Designing a minibinder against a TIGR02594 family protein

A site built mostly from loops poses a mixed chemical problem. On this target, a TIGR02594 family protein from Hyphomicrobiales, nonpolar side chains lie among charges of both signs and exposed backbone groups. A binder must cover the nonpolar surface while compensating the polar groups for the water they lose.

Target sequence: MADPVWLREAERHLGTREWPGRRHNPSVVTFFAKAGFAGIRDDETPWCAAFVNAVLANIHLPTTGKLTARSFLNWGKPISSAERGAIAVFRRGLSTWQGHVGFVLEADATHIILLGGNQSNAVTKAGYPRSKLLGLRWPSAS

Starting minibinder, 66 residues: QSFTSYDDIFEFFKRMLPGMSDDEIREKASEVYRKLQESNLSASERFEILMVLAGEFLEEYEEAQQ

Co-folded model of the target and the binder:
């Protein structure tokens, strides 16, 4: 099976996590730098969108240039099916502006499994309910 | 806005976190102000950081209400 190149790039980072204490994992700091935020030097600032943007930048696809998850709602083209490799944006909390973003690995009728950053302070696989899905995106110029 | 002063950060969080008391906002703004003083960040970078931190604080607040 041939996964999309951006998903393969994302998978290289599985297990990357925030470091406890006062030290910061340079891998997470590098995600911010690759996302266009080289001034951010910590691994405790929320980084799910920074991770997705860093992956895209590493393989020379457009980024959102932002740190907010919902910035991906205008990225690429919309798709209706949770295809492996899609970028999925989920709402968080009750606000109209918070979100979470990651790469789709698999899905069923009720949940989508994301490879994402800042999931339990790490790049991991985690499931999210479809009831909170805001959008699914695919690269326009792949 | 440059989001460099304590007042800028306080006013930002007051707008984004209307359910929080002014005392809670002062505490969060002081914490963030100190954090950002240690960094050489552009106004755009500061805004993006404030947005994601506001989201984190709002989530904490909403969870405390449950």

All structures and binding effects described here are computed rather than measured, so however reasonable they seem, they remain predictions. Each step makes one or more replacements in the binder and is compared with the current lead, the best design up to that point.

1. Ile49Val and Gly55Pro both alter the binder's third helix, where Ile49 rests on target Ile40 and the Gly55 backbone hydrogen-bonds to target Gln98. The pair is predicted to destabilize the complex and is dropped. Val49 still reaches Ile40, and Pro55 touches target Trp97 and Gln98, but the backbone bond is gone. Proline may strain the helix, although the two replacements are not tested separately.

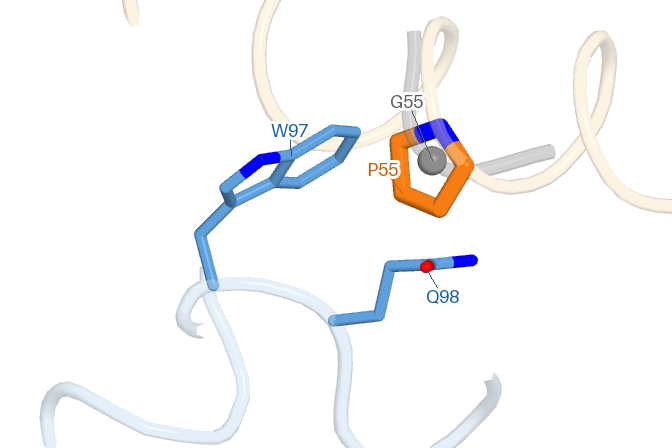
Gly55Pro beside target Trp97 and Gln98, with the old residue in gray, the new one in orange and the target's residues in blue. Throughout, dashed lines are the polar contacts of just the one model drawn; the text goes by what most predictions agree on, which may be fewer bonds.

2. Leu41Met changes a loop residue lying against target Gly39 and Ile40, and Met51Ile changes a third-helix residue touching target Thr68. Predicted binding is about the same, so the starting design remains the current lead. Both new side chains keep the old partners, which suggests that these positions accept some variation in nonpolar shape.

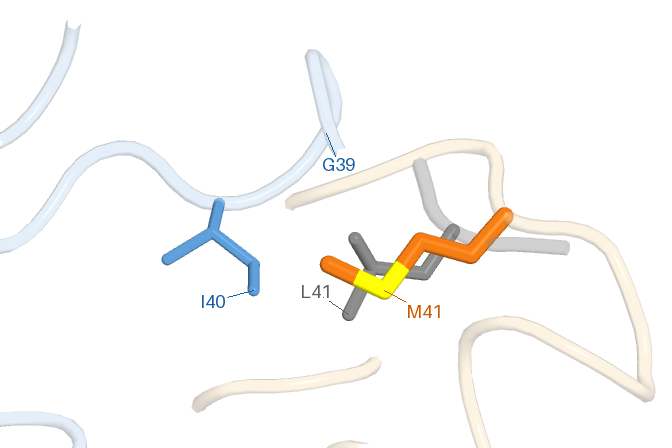
Leu41Met with target Gly39 and Ile40.

3. Met51His puts an imidazole ring in place of the flexible chain that meets target Thr68. This is expected to hurt and is not kept. His51 touches both Thr68 and target Trp97, and binder Glu45 gains a hydrogen bond to the backbone of target Ala38. The added contacts do not explain the loss, though partly burying a polar ring may cost more than it returns.

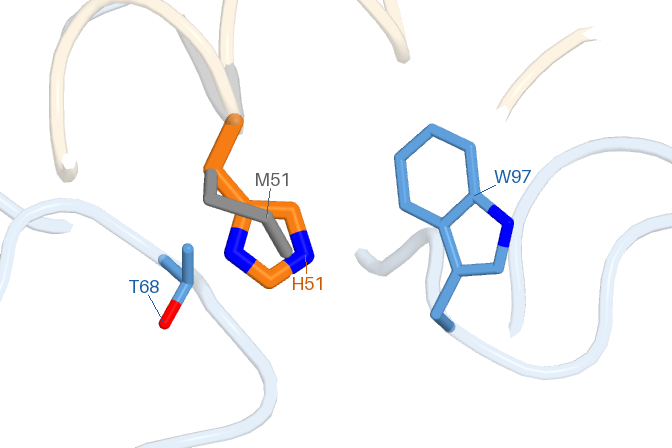
Met51His with target Thr68 and Trp97.

4. Near the end of the third helix, Glu62Tyr replaces a residue that leans on target Leu94 and hydrogen-bonds to its backbone. Modelled binding is essentially unchanged, and the current lead stands. Tyr62 finds no lasting partner, while binder Glu59 trades its salt bridge with target Arg92 for a hydrogen bond to target Gln98. The Leu94 contact appears to be dispensable.

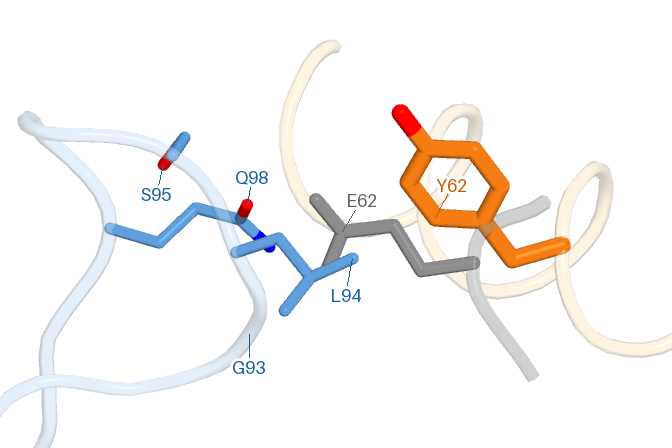
Glu62Tyr near target Gly93, Leu94, Ser95 and Gln98.

5. Glu45Asn and Ile49Thr fall early in the third helix. Glu45 touches target Phe37 and bonds to the backbone of target Gly39, while Ile49 meets target Ile40. Together they are predicted to stabilize the complex, and both are carried forward. Asn45 stays against Phe37 but bonds to the backbone of target Gly36, Thr49 keeps the Ile40 contact, and binder Glu48 gains hydrogen bonding to target Thr68. A shorter, neutral amide may suit this glycine-rich loop, but neither replacement can be credited alone.

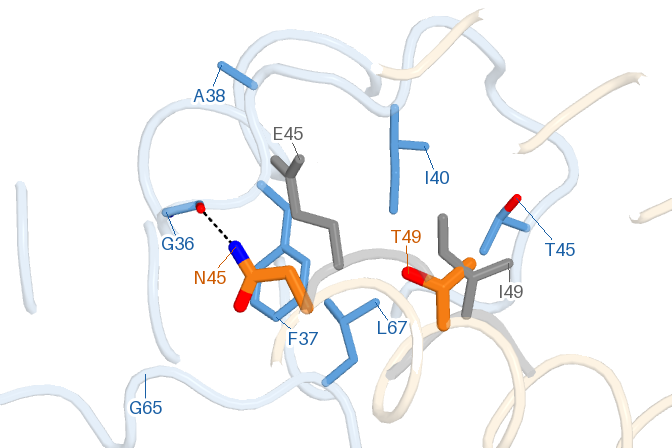
Glu45Asn and Ile49Thr among target residues including Gly36, Phe37 and Ile40.

6. Ser39Asn alters a binder loop residue next to target Gly39. Glu48Arg reverses the charge of a third-helix residue that lies against target Phe37, Lys66 and Leu67 and hydrogen-bonds to the Leu67 and Thr68 backbone and the Thr68 side chain. The step is predicted to diminish binding greatly and is discarded. No reliable bound arrangement emerges. Arginine probably cannot stand in for a carboxylate that accepts bonds from backbone NH groups, though Asn39 may contribute.

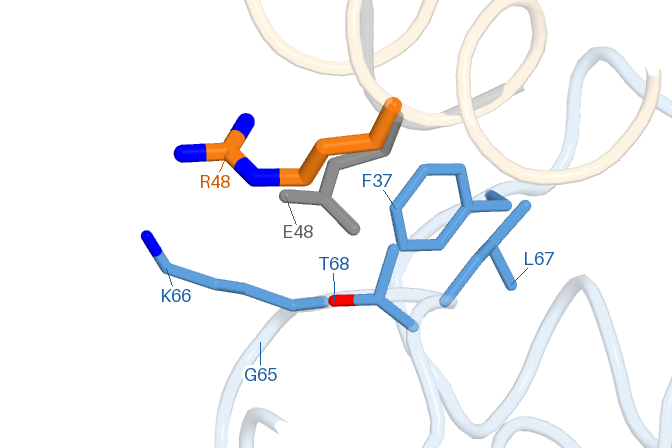
Glu48Arg, laid onto the earlier design's pose, with target Phe37, Lys66, Leu67 and Thr68.

7. Val52Tyr enlarges a third-helix residue nestled among target Pro46, Leu67 and Thr68, and Glu62Tyr again changes the neighbor of target Leu94. A large destabilization is predicted, and neither is kept. The binder can no longer be placed with confidence. Since Glu62Tyr was harmless in step 4, suspicion falls on Tyr52, whose ring may be too large for the space that valine fills.

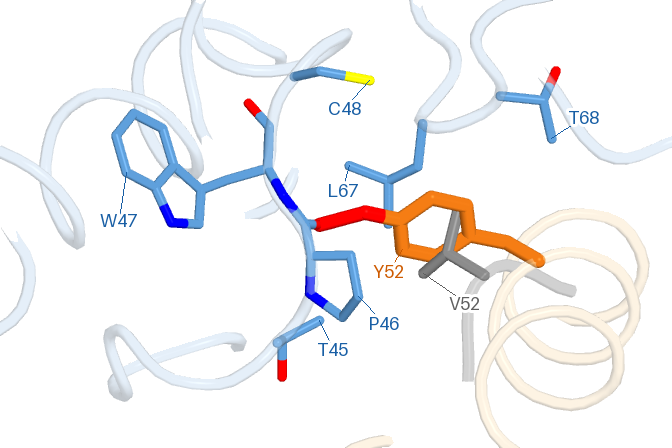
Val52Tyr among target residues including Pro46, Leu67 and Thr68.

8. Lys35Tyr, Gly55Ala and Glu59Gln are made together. Lys35, in the second helix, forms a salt bridge with target Asp42 and a hydrogen bond to target Thr45. In the third helix, Gly55 bonds to target Gln98 and Glu59 pairs with target Arg92. The combination is expected to hurt badly and is set aside. There is no dependable model of the complex to inspect. Removing complementary charges at both ends of the site is a plausible cause, but the blame cannot be divided.

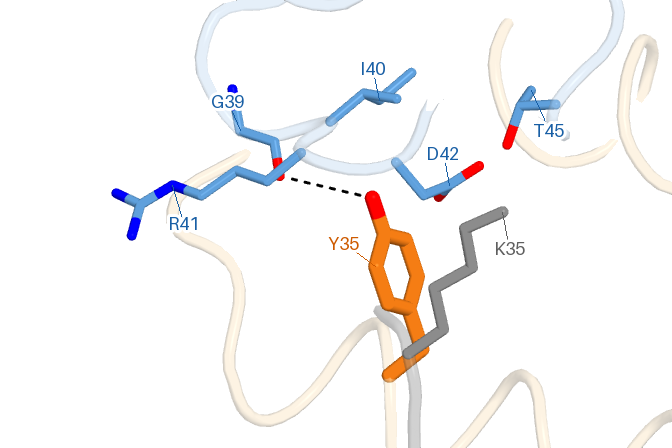
Lys35Tyr near target Arg41, Asp42 and Thr45.

9. Leu41Ile changes the loop residue on target Phe37 and Gly39. In the third helix, Ala54Val changes one that grazes target Trp97, and Glu56Arg one that rests on target Pro46. The set is predicted to diminish binding, so the current lead holds. Ile41 loses Phe37, Val54 settles against Trp97, and Arg56 adds a bond to the backbone of target Glu44. Binder Glu48 and Met51 each lose a contact with target Thr68, and these losses may outweigh the gains.

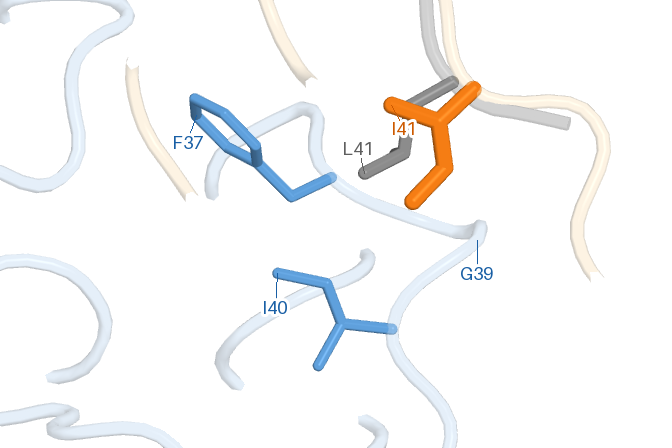
Leu41Ile with target Phe37, Gly39 and Ile40.

10. Glu48Gln keeps the size of the residue bonded to target Leu67 and Thr68 but removes its charge. It is predicted to destabilize the complex severely and is rejected. The variant has no trustworthy docked position. Glutamine exchanges an accepting oxygen for a donating NH2 group, so the likely requirement is a full carboxylate facing the target backbone, close to the positive charge of target Lys66.

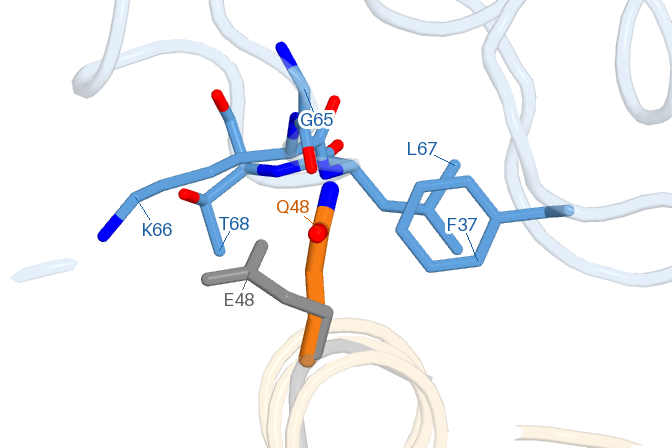
Glu48Gln, superimposed on the earlier design's pose, with target Phe37, Lys66, Leu67 and Thr68.

11. Glu59Asn shortens and neutralizes the salt-bridge partner of target Arg92. Predicted binding diminishes sharply, and Glu59 stays. Where this variant would sit is uncertain. Reach, charge or both may matter, but the salt bridge alone is an incomplete explanation, because it disappeared in step 4 without a net penalty.

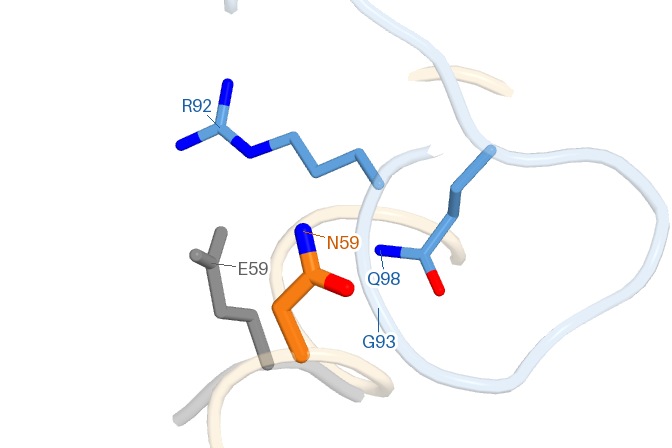
Glu59Asn, laid onto the earlier design's pose, with target Arg92, Gly93 and Gln98.

12. Glu62Asn makes the same chemical change at the residue touching target Leu94. It is expected to hurt greatly and is not adopted. Again no convincing complex emerges. The contacts do not account for this, since tyrosine gave up both the charge and the Leu94 contact in step 4 at no apparent cost. Asparagine's low preference for helices is one possible cause.

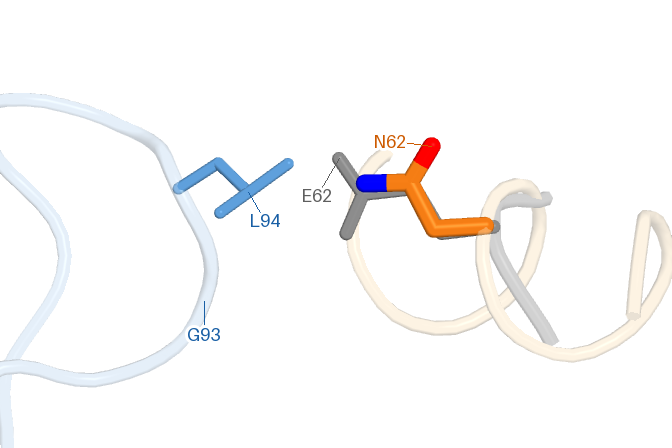
Glu62Asn beside target Gly93 and Leu94.

13. Lys35Arg, Leu41Phe and Leu58Val span the interface. Lys35 engages target Asp42 and Thr45, Leu41 covers target Phe37 and Gly39, and Leu58, in the third helix, brushes target Ser95, Trp97 and Gln98. The complex is predicted to be strongly destabilized, and all three are dropped. Arg35 keeps lysine's partners, Phe41 exchanges Phe37 for target Ile40, and Val58 meets Trp97. These modest shifts identify no clear cause.

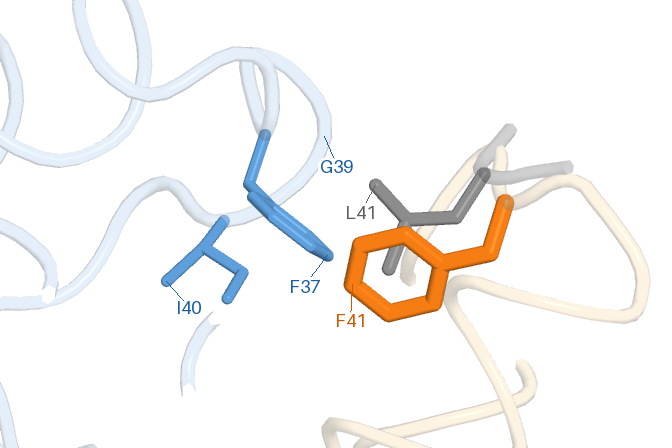
Leu41Phe with target Phe37, Gly39 and Ile40.

14. Lys35Arg is now made alone, at the residue bonded to target Asp42 and Thr45. It is predicted to diminish binding by a wide margin, so lysine is retained. Arginine preserves both interactions, but binder Glu48 no longer presses against target Leu67, and binder Met51 leaves target Thr68. The bulkier guanidinium group may shift the binder's seating. This replacement could by itself account for step 13.

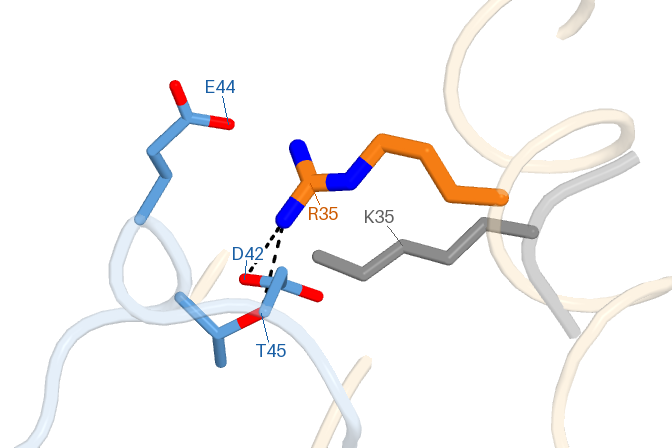
Lys35Arg with target Asp42, Glu44 and Thr45.

15. Leu53Trp enlarges a third-helix residue that touches target Thr45. The replacement is predicted to boost binding and joins the current lead. Trp53 spreads across target Glu44, Thr45 and Pro46 and hydrogen-bonds to Thr45. Binder Lys35 gives up its own bond to Thr45 and gains a salt bridge with Glu44. The indole probably suits this loop because it offers a broad, flat face together with a hydrogen-bond donor.

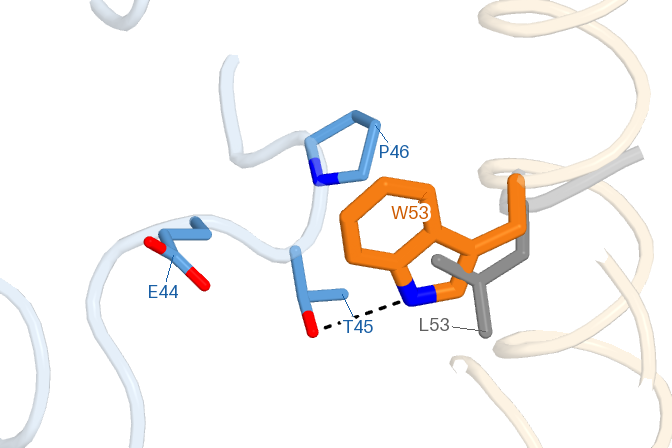
Leu53Trp with target Glu44, Thr45 and Pro46.

16. Tyr6Phe, Gly55Asp and Glu62Gln come as a set. Tyr6, in the first helix, has no persistent target contact, Gly55 bonds through its backbone to target Gln98, and Glu62 now only skims target Gly93 and Leu94. The step is expected to help, and all three are carried forward. Asp55 keeps the backbone bond, lies against target Trp97, forms a salt bridge with target Arg92, and adds hydrogen bonds to Gln98 and the backbone of target Gly99. Binder Glu59 yields its Arg92 salt bridge and bonds to Gln98 and the Gly93 backbone. Phe6 stays out of contact and Gln62 nearly so, making Asp55 the likeliest contributor, although no variant isolates it.

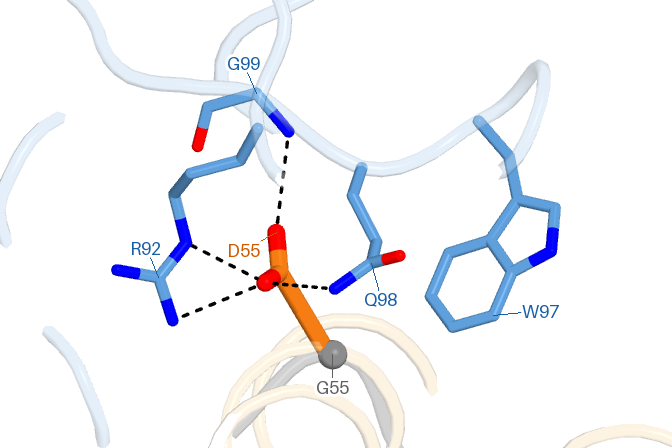
Gly55Asp with target Arg92, Trp97, Gln98 and Gly99.

17. Glu48Ile puts a branched hydrocarbon where glutamate contacts target Phe37, Lys66, Leu67 and Thr68. A large loss of binding is predicted, and the current lead is unchanged. Ile48 touches only Leu67 and makes none of the hydrogen bonds, while binder Asn45 loses its bond to target Gly36. As steps 6 and 10 also suggest, this part of the target seems to need a carboxylate.

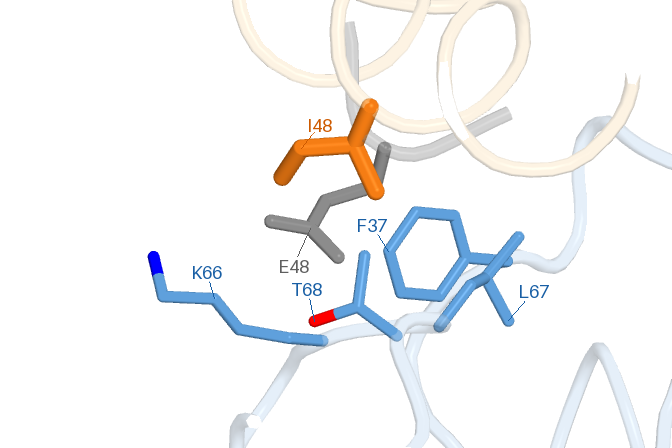
Glu48Ile with target Phe37, Lys66, Leu67 and Thr68.

The best design overall comes from step 16 and carries Tyr6Phe, Glu45Asn, Ile49Thr, Leu53Trp, Gly55Asp and Glu62Gln. It is predicted to bind far better than the starting design, and its interface is modelled with confidence.

Final sequence: QSFTSFDDIFEFFKRMLPGMSDDEIREKASEVYRKLQESNLSASNRFETLMVWADEFLEEYQEAQQ

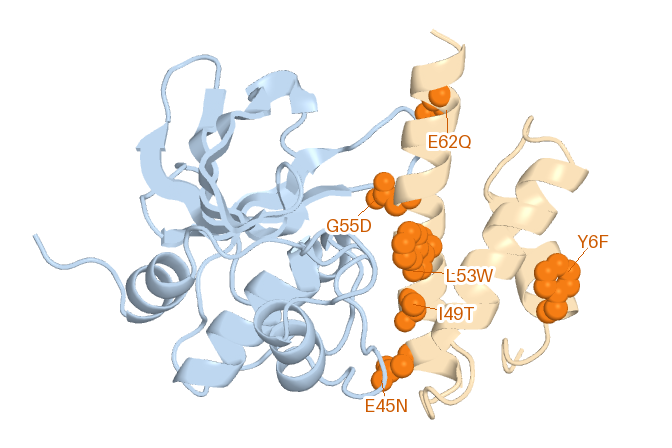
The final complex, with the target in pale blue, the binder in pale orange and the side chains that differ from the start as orange spheres.

The predictions favor a binder whose third helix carries most of the interface, with carboxylates on either side of a nonpolar center. On one side, Glu48 meets the backbone of target Leu67 and Thr68. On the other, Asp55 and Glu59 engage target Arg92, Gln98 and nearby backbone groups. Between them, a compact Val52 fits against target Pro46 and Leu67, and a broad Trp53 covers target Glu44 through Pro46. Binder Met16, Met51, Ala54 and Leu58 give target Trp97 nonpolar neighbors. Toward the edge, the favored design has Lys35 facing the target's acidic loop, with Leu41 and Asn45 against target Phe37.

The same predictions argue against giving up glutamate at binder position 48, and against arginine at 35, histidine at 51 and asparagine at 59 or 62. Tyrosine at 52 and proline at 55 are also suspect, though each was tried only in combination. Even conservative exchanges, such as glutamate to glutamine at 48 or lysine to arginine at 35, are expected to be costly where the target pairs with a particular charged group.